# Substitutions at a nanobody interface with Escherichia coli dGTPase

The target was deoxyguanosinetriphosphate triphosphohydrolase (dGTPase), an Escherichia coli enzyme that hydrolyses dGTP. The site was largely helical, with exposed aromatic and aliphatic side chains among charged ones.

Target sequence, possibly a single domain: MFSHPDVEQLELQGYRVISGLLEIYRPLLSLSLSDFTELVEKERVKRFPIESRLFHKLSTRHRLAYVEAVSKLPSDSPEFPLWEYYYRCRLLQDYISGMTDLYAWDEYRRLMAVEQ

Starting nanobody: QVQLQESGGGLVQAGGSLRLSCAASGRLPRDALMGWFRQAPGKEREFVAAVIRSGGFTYNADSVKGRFTISRDNAKNTVSLQMNSLKPEDTAVYYCAAMWEEGRSGKRHSYWGQGTQVTVSS

All structures were predicted, and every statement about binding rests on computed assessment of their interfaces rather than on measurement. Numbering is sequential along each chain and follows no antibody scheme.

Initially, the binder's CDR2 lay against target Leu22, Arg26, Leu29, Tyr85 and Cys89. CDR1, CDR3 and the framework covered the target stretch from Glu79 to Arg90. Each candidate was made from the current lead, at first the starting nanobody, and compared with it. All substitutions were in the binder.

## 1. F57W + H109L

F57W + H109L left the modelled interaction about the same. In CDR2, Trp57 kept the packing of Phe57 on target Leu22 and Leu29, gave up Arg26 and reached Cys89, Leu92 and Gln93. CDR3 position 109 only grazed target Trp83 with either side chain. The broader footprint brought no net benefit, and the lead was unchanged.

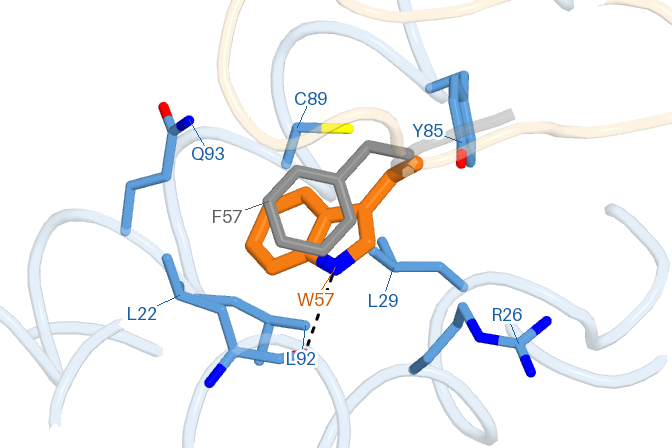
F57W beside target Leu22, Arg26, Leu29 and Leu92, with the old side chain gray, the new one orange and target residues blue. Throughout, dashed lines are the polar contacts of just the one model drawn; some don't hold up in repeat predictions, and the text doesn't count them.

## 2. I52Y

With I52Y, the modelled interaction hardly changed. In CDR2, Ile52 had packed on target Cys89, and the tyrosine added Tyr86 and Arg90. However, binder Asp31 lost its hydrogen bond to target Tyr86, and binder Phe47 and Phe57 left target Pro81 and Arg26, respectively. Gains and losses may have cancelled.

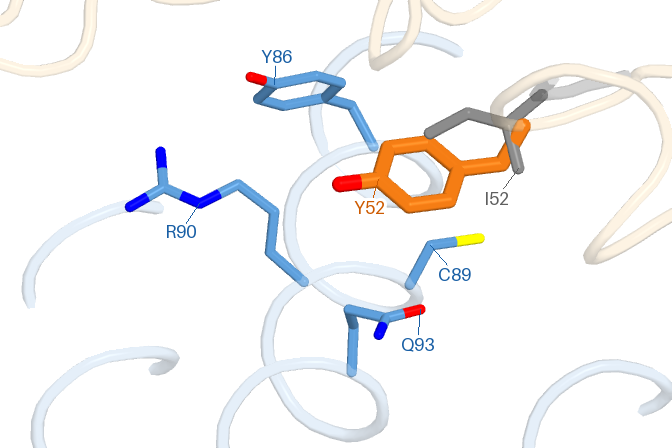
I52Y with target Tyr86, Cys89, Arg90 and Gln93.

## 3. Y59F + R108Q

Y59F + R108Q weakened the modelled interaction. Tyr59 in CDR2 had packed on target Ser32 and Tyr85 and hydrogen-bonded to the backbone of target Leu33. Phenylalanine, lacking the hydroxyl, lay against target Leu22, Leu29, Cys89 and Leu92 in a shifted pose. In CDR3, Gln108 kept target Trp83 and hydrogen-bonded to Tyr87 but lost Leu73. The hydroxyl may have anchored the pose, although neither substitution was tested alone.

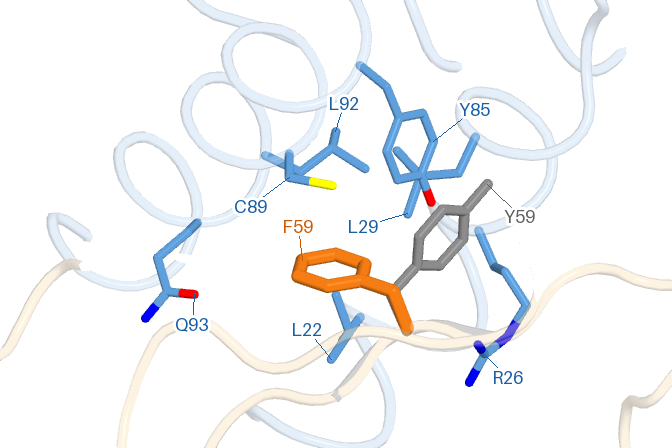
Y59F near target Leu22, Leu29, Tyr85 and Leu92, with the old binder laid onto the new pose.

## 4. A97M + W100I

The modelled interaction was weaker after A97M + W100I, both in CDR3. Met97 packed on target Glu79 and Leu82, where alanine had only brushed Leu82. Ile100 gave up the tryptophan's packing on target Tyr86, and binder Glu101 lost its backbone hydrogen bond to that residue. The loosened hold on Tyr86 plausibly outweighed the new packing.

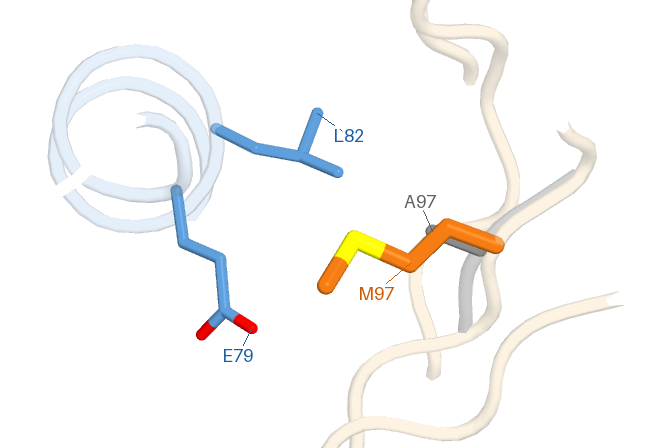
A97M with target Glu79 and Leu82.

## 5. F57L + M99F

F57L + M99F also produced a weaker modelled interaction. Leu57 retained target Leu22 and Leu29 but not Arg26, while Phe99 in CDR3 met the same target residues as methionine: Glu79, Leu82 and Trp83. Binder Thr58 lost its backbone hydrogen bond to target Tyr85. Either the smaller side chain at 57 or the rigid ring at 99 could have been responsible.

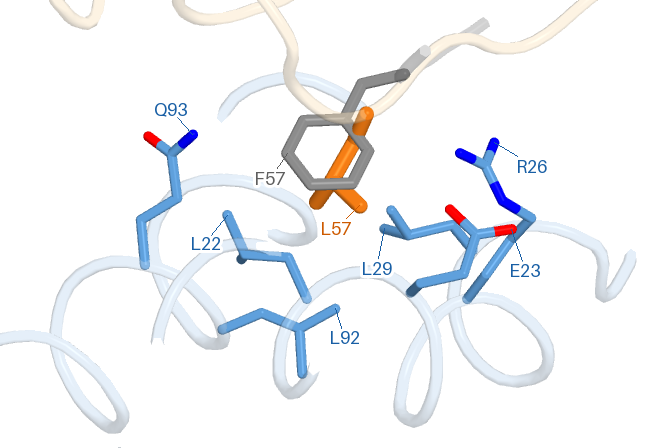
F57L with target Leu22, Arg26 and Leu29.

## 6. E101W

On its own, E101W made the modelled interaction weaker. Glu101 had formed a backbone hydrogen bond to target Tyr86, a hydrogen bond to Tyr87 and a salt bridge with Arg90. Tryptophan preserved only the packing on the tyrosines, suggesting that hydrophobic bulk could not replace these polar links.

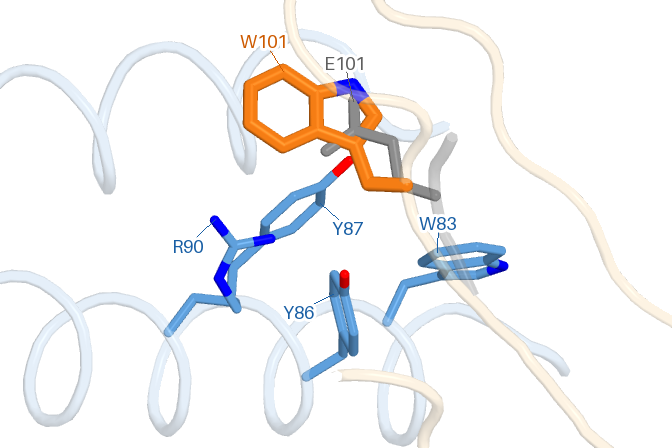
E101W with target Trp83, Tyr86, Tyr87 and Arg90.

## 7. M99Y + R108Y

M99Y + R108Y left the modelled interaction far weaker. Met99 had rested on target Glu79, Leu82 and Trp83, and Arg108 on target Leu73 and Trp83. The candidate could not be placed reliably, so its contacts offered no explanation. Crowding around target Trp83 was one possibility.

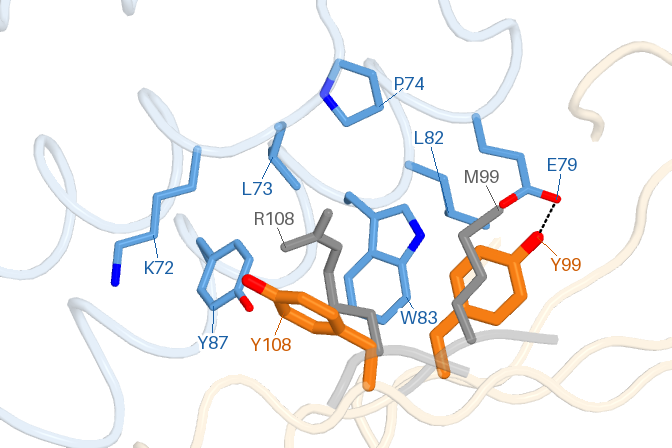
M99Y + R108Y with target Leu73, Glu79, Leu82 and Trp83.

## 8. S110Y

S110Y weakened the modelled interaction. This CDR3 tyrosine kept the serine's hydrogen bond to target Glu79 and added packing there. Yet binder Met99 lost its packing on Glu79, binder Trp112 its hydrogen bond to it, and binder Arg108 its contact with target Leu73. The ring apparently gained its place at its neighbours' expense.

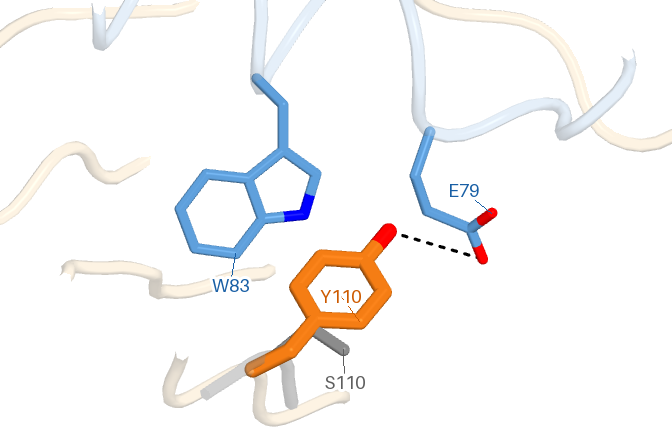
S110Y with target Glu79 and Trp83.

## 9. L33Y + A97T

A weaker modelled interaction followed L33Y + A97T. Binder Leu33 in CDR1 had packed on target Leu82, Tyr85 and Tyr86, whereas tyrosine met Tyr86 and Cys89. Thr97 made no persistent contact. The pose shifted, pulling binder framework Phe47 off target Pro81 and Leu82, perhaps because position 33 had too little room for a ring.

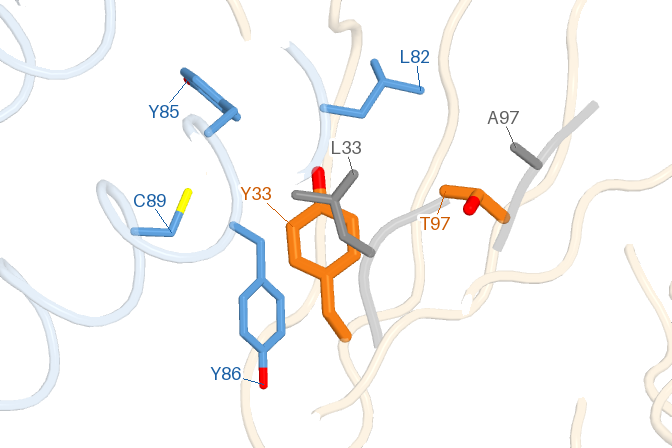
L33Y + A97T with target Leu82, Tyr85, Tyr86 and Cys89.

## 10. G56W

G56W made little difference to the modelled interaction. The CDR2 glycine had no lasting contact, while tryptophan packed on target Leu22 and formed a backbone hydrogen bond to Arg26. Binder Phe47 lost target Pro81. Bulk seemed tolerated here without being useful.

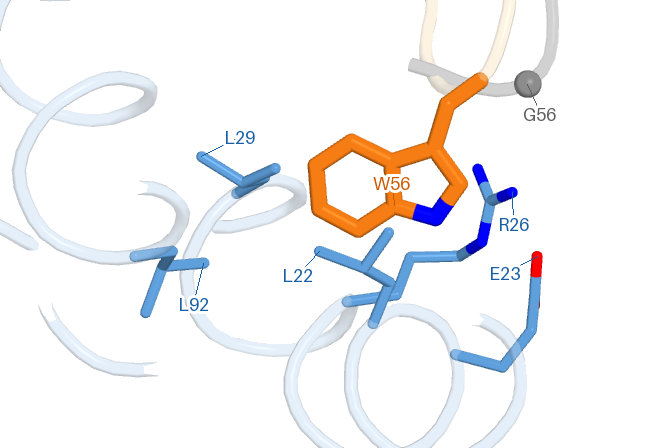
G56W with target Leu22, Arg26 and Leu29.

## 11. G56E + R108F

Under G56E + R108F, the modelled interaction became weaker. Glu56 scarcely reached target Arg26, and Phe108 kept target Trp83 but lost Leu73. Binder Gly103 gained a backbone hydrogen bond to target Arg90, and binder Arg104 formed a salt bridge with target Asp94 while approaching the like-charged Arg90. These mixed changes pointed to no single cause.

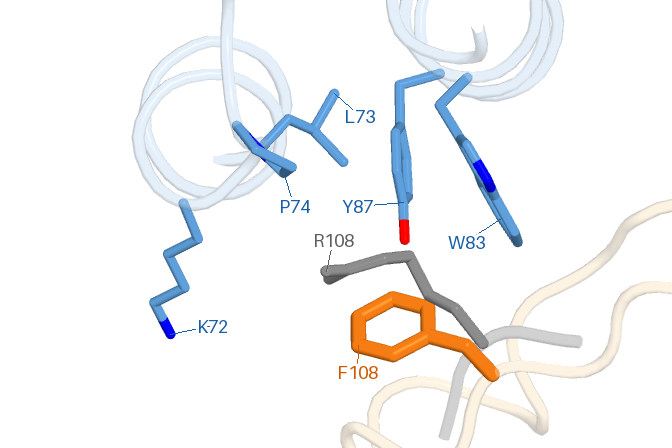
R108F with target Leu73, Trp83 and Tyr87.

## 12. R108Y + S110R

R108Y + S110R held the modelled interaction roughly level. Tyr108 kept target Trp83 without Leu73. Arg110 replaced the serine's hydrogen bond to target Glu79 with a salt bridge, although binder Trp112 lost its own hydrogen bond there. Binder Gly103 and Arg104 made the same new contacts as in candidate 11. Since Tyr108 was tolerated here, candidate 7's decline probably involved Tyr99.

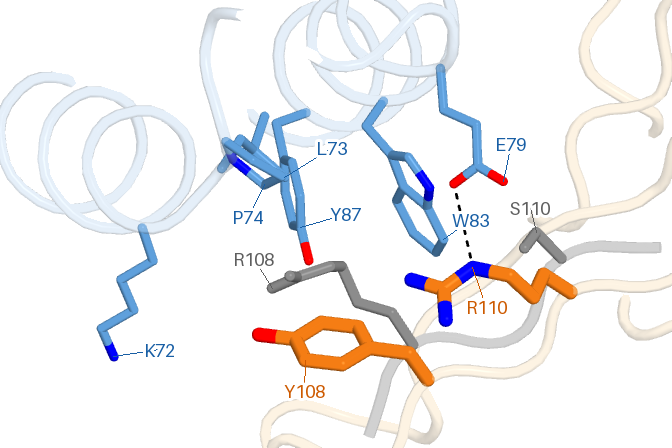
R108Y + S110R with target Leu73, Glu79 and Trp83.

## 13. M99D + R108I

The modelled interaction was far weaker with M99D + R108I. No dependable pose emerged to compare with the packing of Met99 and Arg108 around target Trp83. Aspartate would have placed a negative charge beside target Glu79 and hydrophobic Leu82, a likely mismatch, but Ile108 may also have contributed.

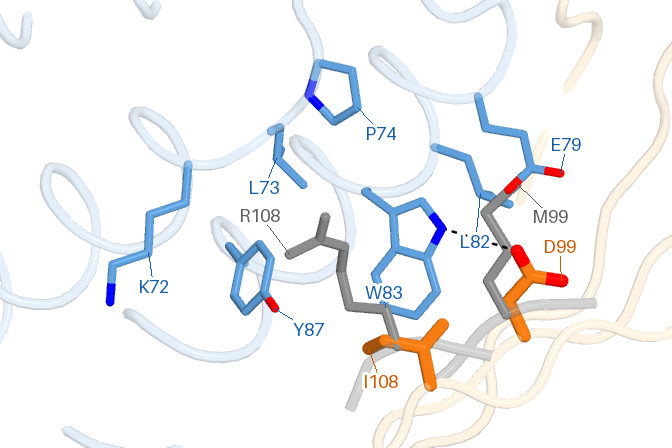
M99D + R108I with target Leu73, Glu79, Leu82 and Trp83.

## 14. I52F + G55R

I52F + G55R strengthened the modelled interaction and became the current lead. Phe52 extended the packing from target Cys89 to Tyr86, Arg90 and Gln93. Where glycine had made no stable contact, Arg55 packed on target Leu22 and hydrogen-bonded to Gln93, which also gained a hydrogen bond from binder Ser54. Binder Asp31 lost its bond to target Tyr86 and took over the Arg90 salt bridge from binder Glu101. Fuller engagement of Gln93 may explain the gain, which could not be assigned to either substitution.

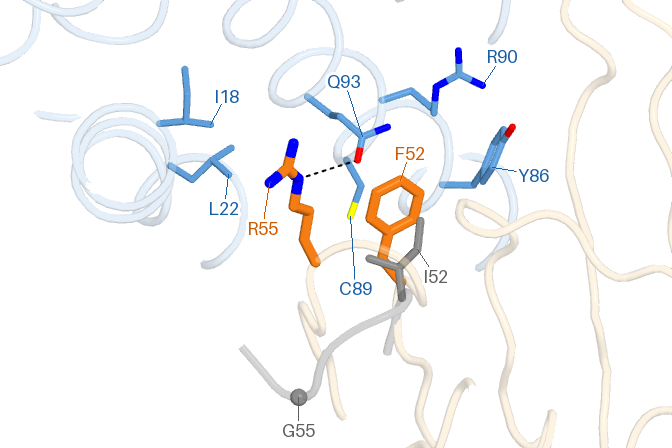
I52F + G55R with target Leu22, Tyr86, Cys89, Arg90 and Gln93.

## 15. F57W + G103E

The modelled interaction grew stronger with F57W + G103E, and both were carried forward. Trp57 kept target Leu22, Arg26, Leu29 and Cys89 and added Leu92 and Gln93. CDR3 position 103 had no consistent contact before or after. Unlike in candidate 1, the tryptophan retained Arg26, so its value may have depended on the remodelled CDR2, although an indirect effect of Glu103 remained possible.

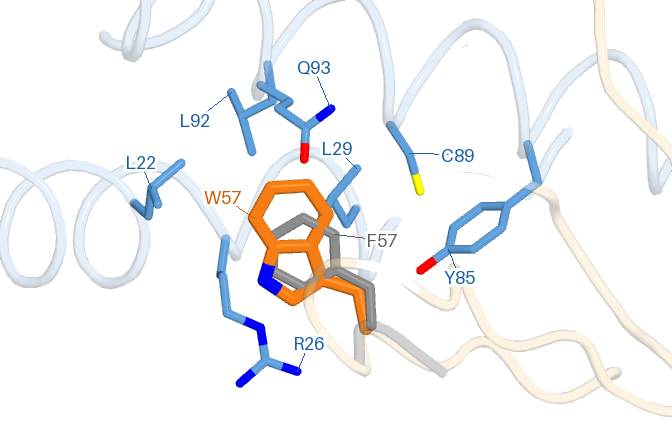
F57W with target Leu22, Arg26, Leu29, Cys89, Leu92 and Gln93.

## 16. G35Y + E101V

G35Y + E101V weakened the modelled interaction greatly. In CDR1, Gly35 had just touched target Leu82, whereas tyrosine packed on Tyr86 and hydrogen-bonded to its backbone. Val101 packed on target Trp83, Tyr86 and Tyr87 without the glutamate's hydrogen bonds. The pose shifted, and binder Leu33 left target Leu82 and Tyr85. Added bulk and lost polar links may both have mattered.

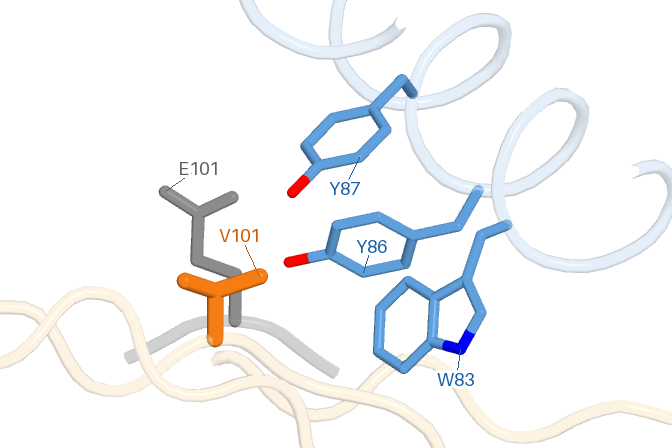
E101V with target Trp83, Tyr86 and Tyr87.

## 17. T58H

After T58H, the modelled interaction was essentially unchanged, and the lead stood. Histidine preserved this CDR2 position's hydrogen bond to target Tyr85. That bond used the binder's backbone, which probably made the side chain less important.

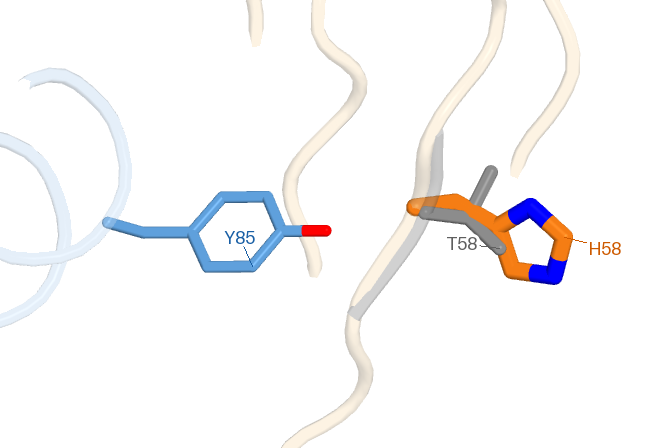
T58H with target Tyr85.

## 18. L33A

L33A gave a stronger modelled interaction and became the current lead. Alanine still packed on target Leu82 and Tyr86, leaving Tyr85 to binder Ala50. Binder Ser110 gained a hydrogen bond to target Trp83, and binder Asp31 exchanged its salt bridge with target Arg90 for a hydrogen bond to Gln93. The smaller side chain may have let the surfaces settle together, consistent with the shift seen with Tyr33.

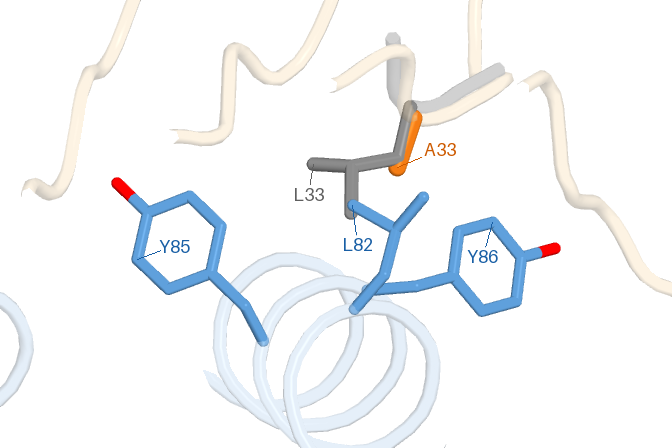
L33A with target Leu82, Tyr85 and Tyr86.

## 19. W100Y

W100Y had no appreciable effect on the modelled interaction and was not retained. Tyrosine packed on target Tyr86 as tryptophan had, and as isoleucine had not in candidate 4, suggesting that either aromatic ring sufficed.

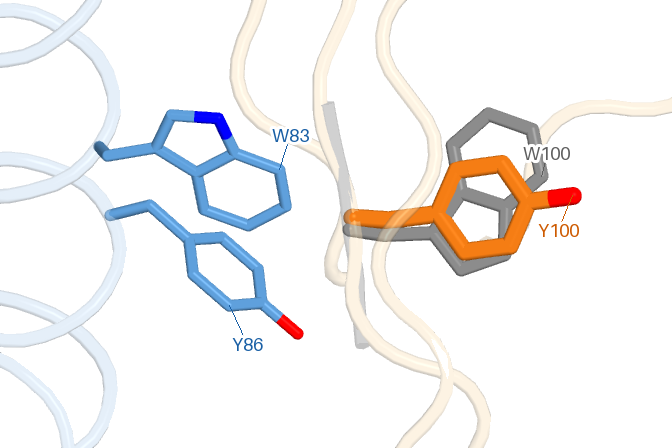
W100Y with target Trp83 and Tyr86.

## What the predictions favored

The best design was candidate 18, carrying L33A + I52F + G55R + F57W + G103E. Its interface was confidently predicted, and its modelled interaction was far stronger than that of the starting nanobody.

Final sequence: QVQLQESGGGLVQAGGSLRLSCAASGRLPRDAAMGWFRQAPGKEREFVAAVFRSRGWTYNADSVKGRFTISRDNAKNTVSLQMNSLKPEDTAVYYCAAMWEEERSGKRHSYWGQGTQVTVSS

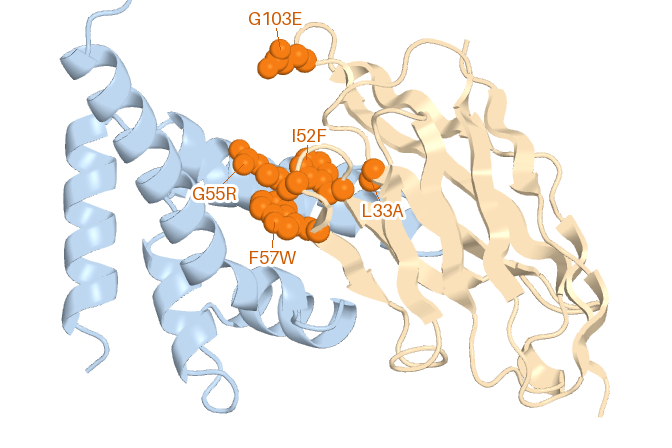
The final complex, with the target pale blue, the binder pale orange and side chains that differ from the start as orange spheres.

The predictions favored broad CDR2 coverage of the target surface between Leu22 and Gln93. Binder Phe52 and Trp57 supplied aromatic packing, while Asp31, Ser54 and Arg55 hydrogen-bonded to target Gln93. The CDR2 gains arose only in combinations. Binder Tyr59 appeared to need its hydroxyl for the backbone of target Leu33.

Over target Leu82, Trp83 and Tyr86, the predictions favored a small residue at binder position 33, flexible methionine at 99 and an aromatic ring at 100, supported by framework Phe37 and Phe47 on Leu82. Binder Glu101 supplied hydrogen bonds to target Tyr86 and Tyr87, and binder Ser110 and Trp112 to target Glu79. No replacement of binder Arg108 retained target Leu73.

The changes to avoid, by these predictions, were hydrophobic replacements at binder position 101, tyrosine at 110 and, on the less certain evidence of paired substitutions, rings at 33 or 35 and rings or negative charge at 99. Added bulk tended not to help when it displaced existing contacts.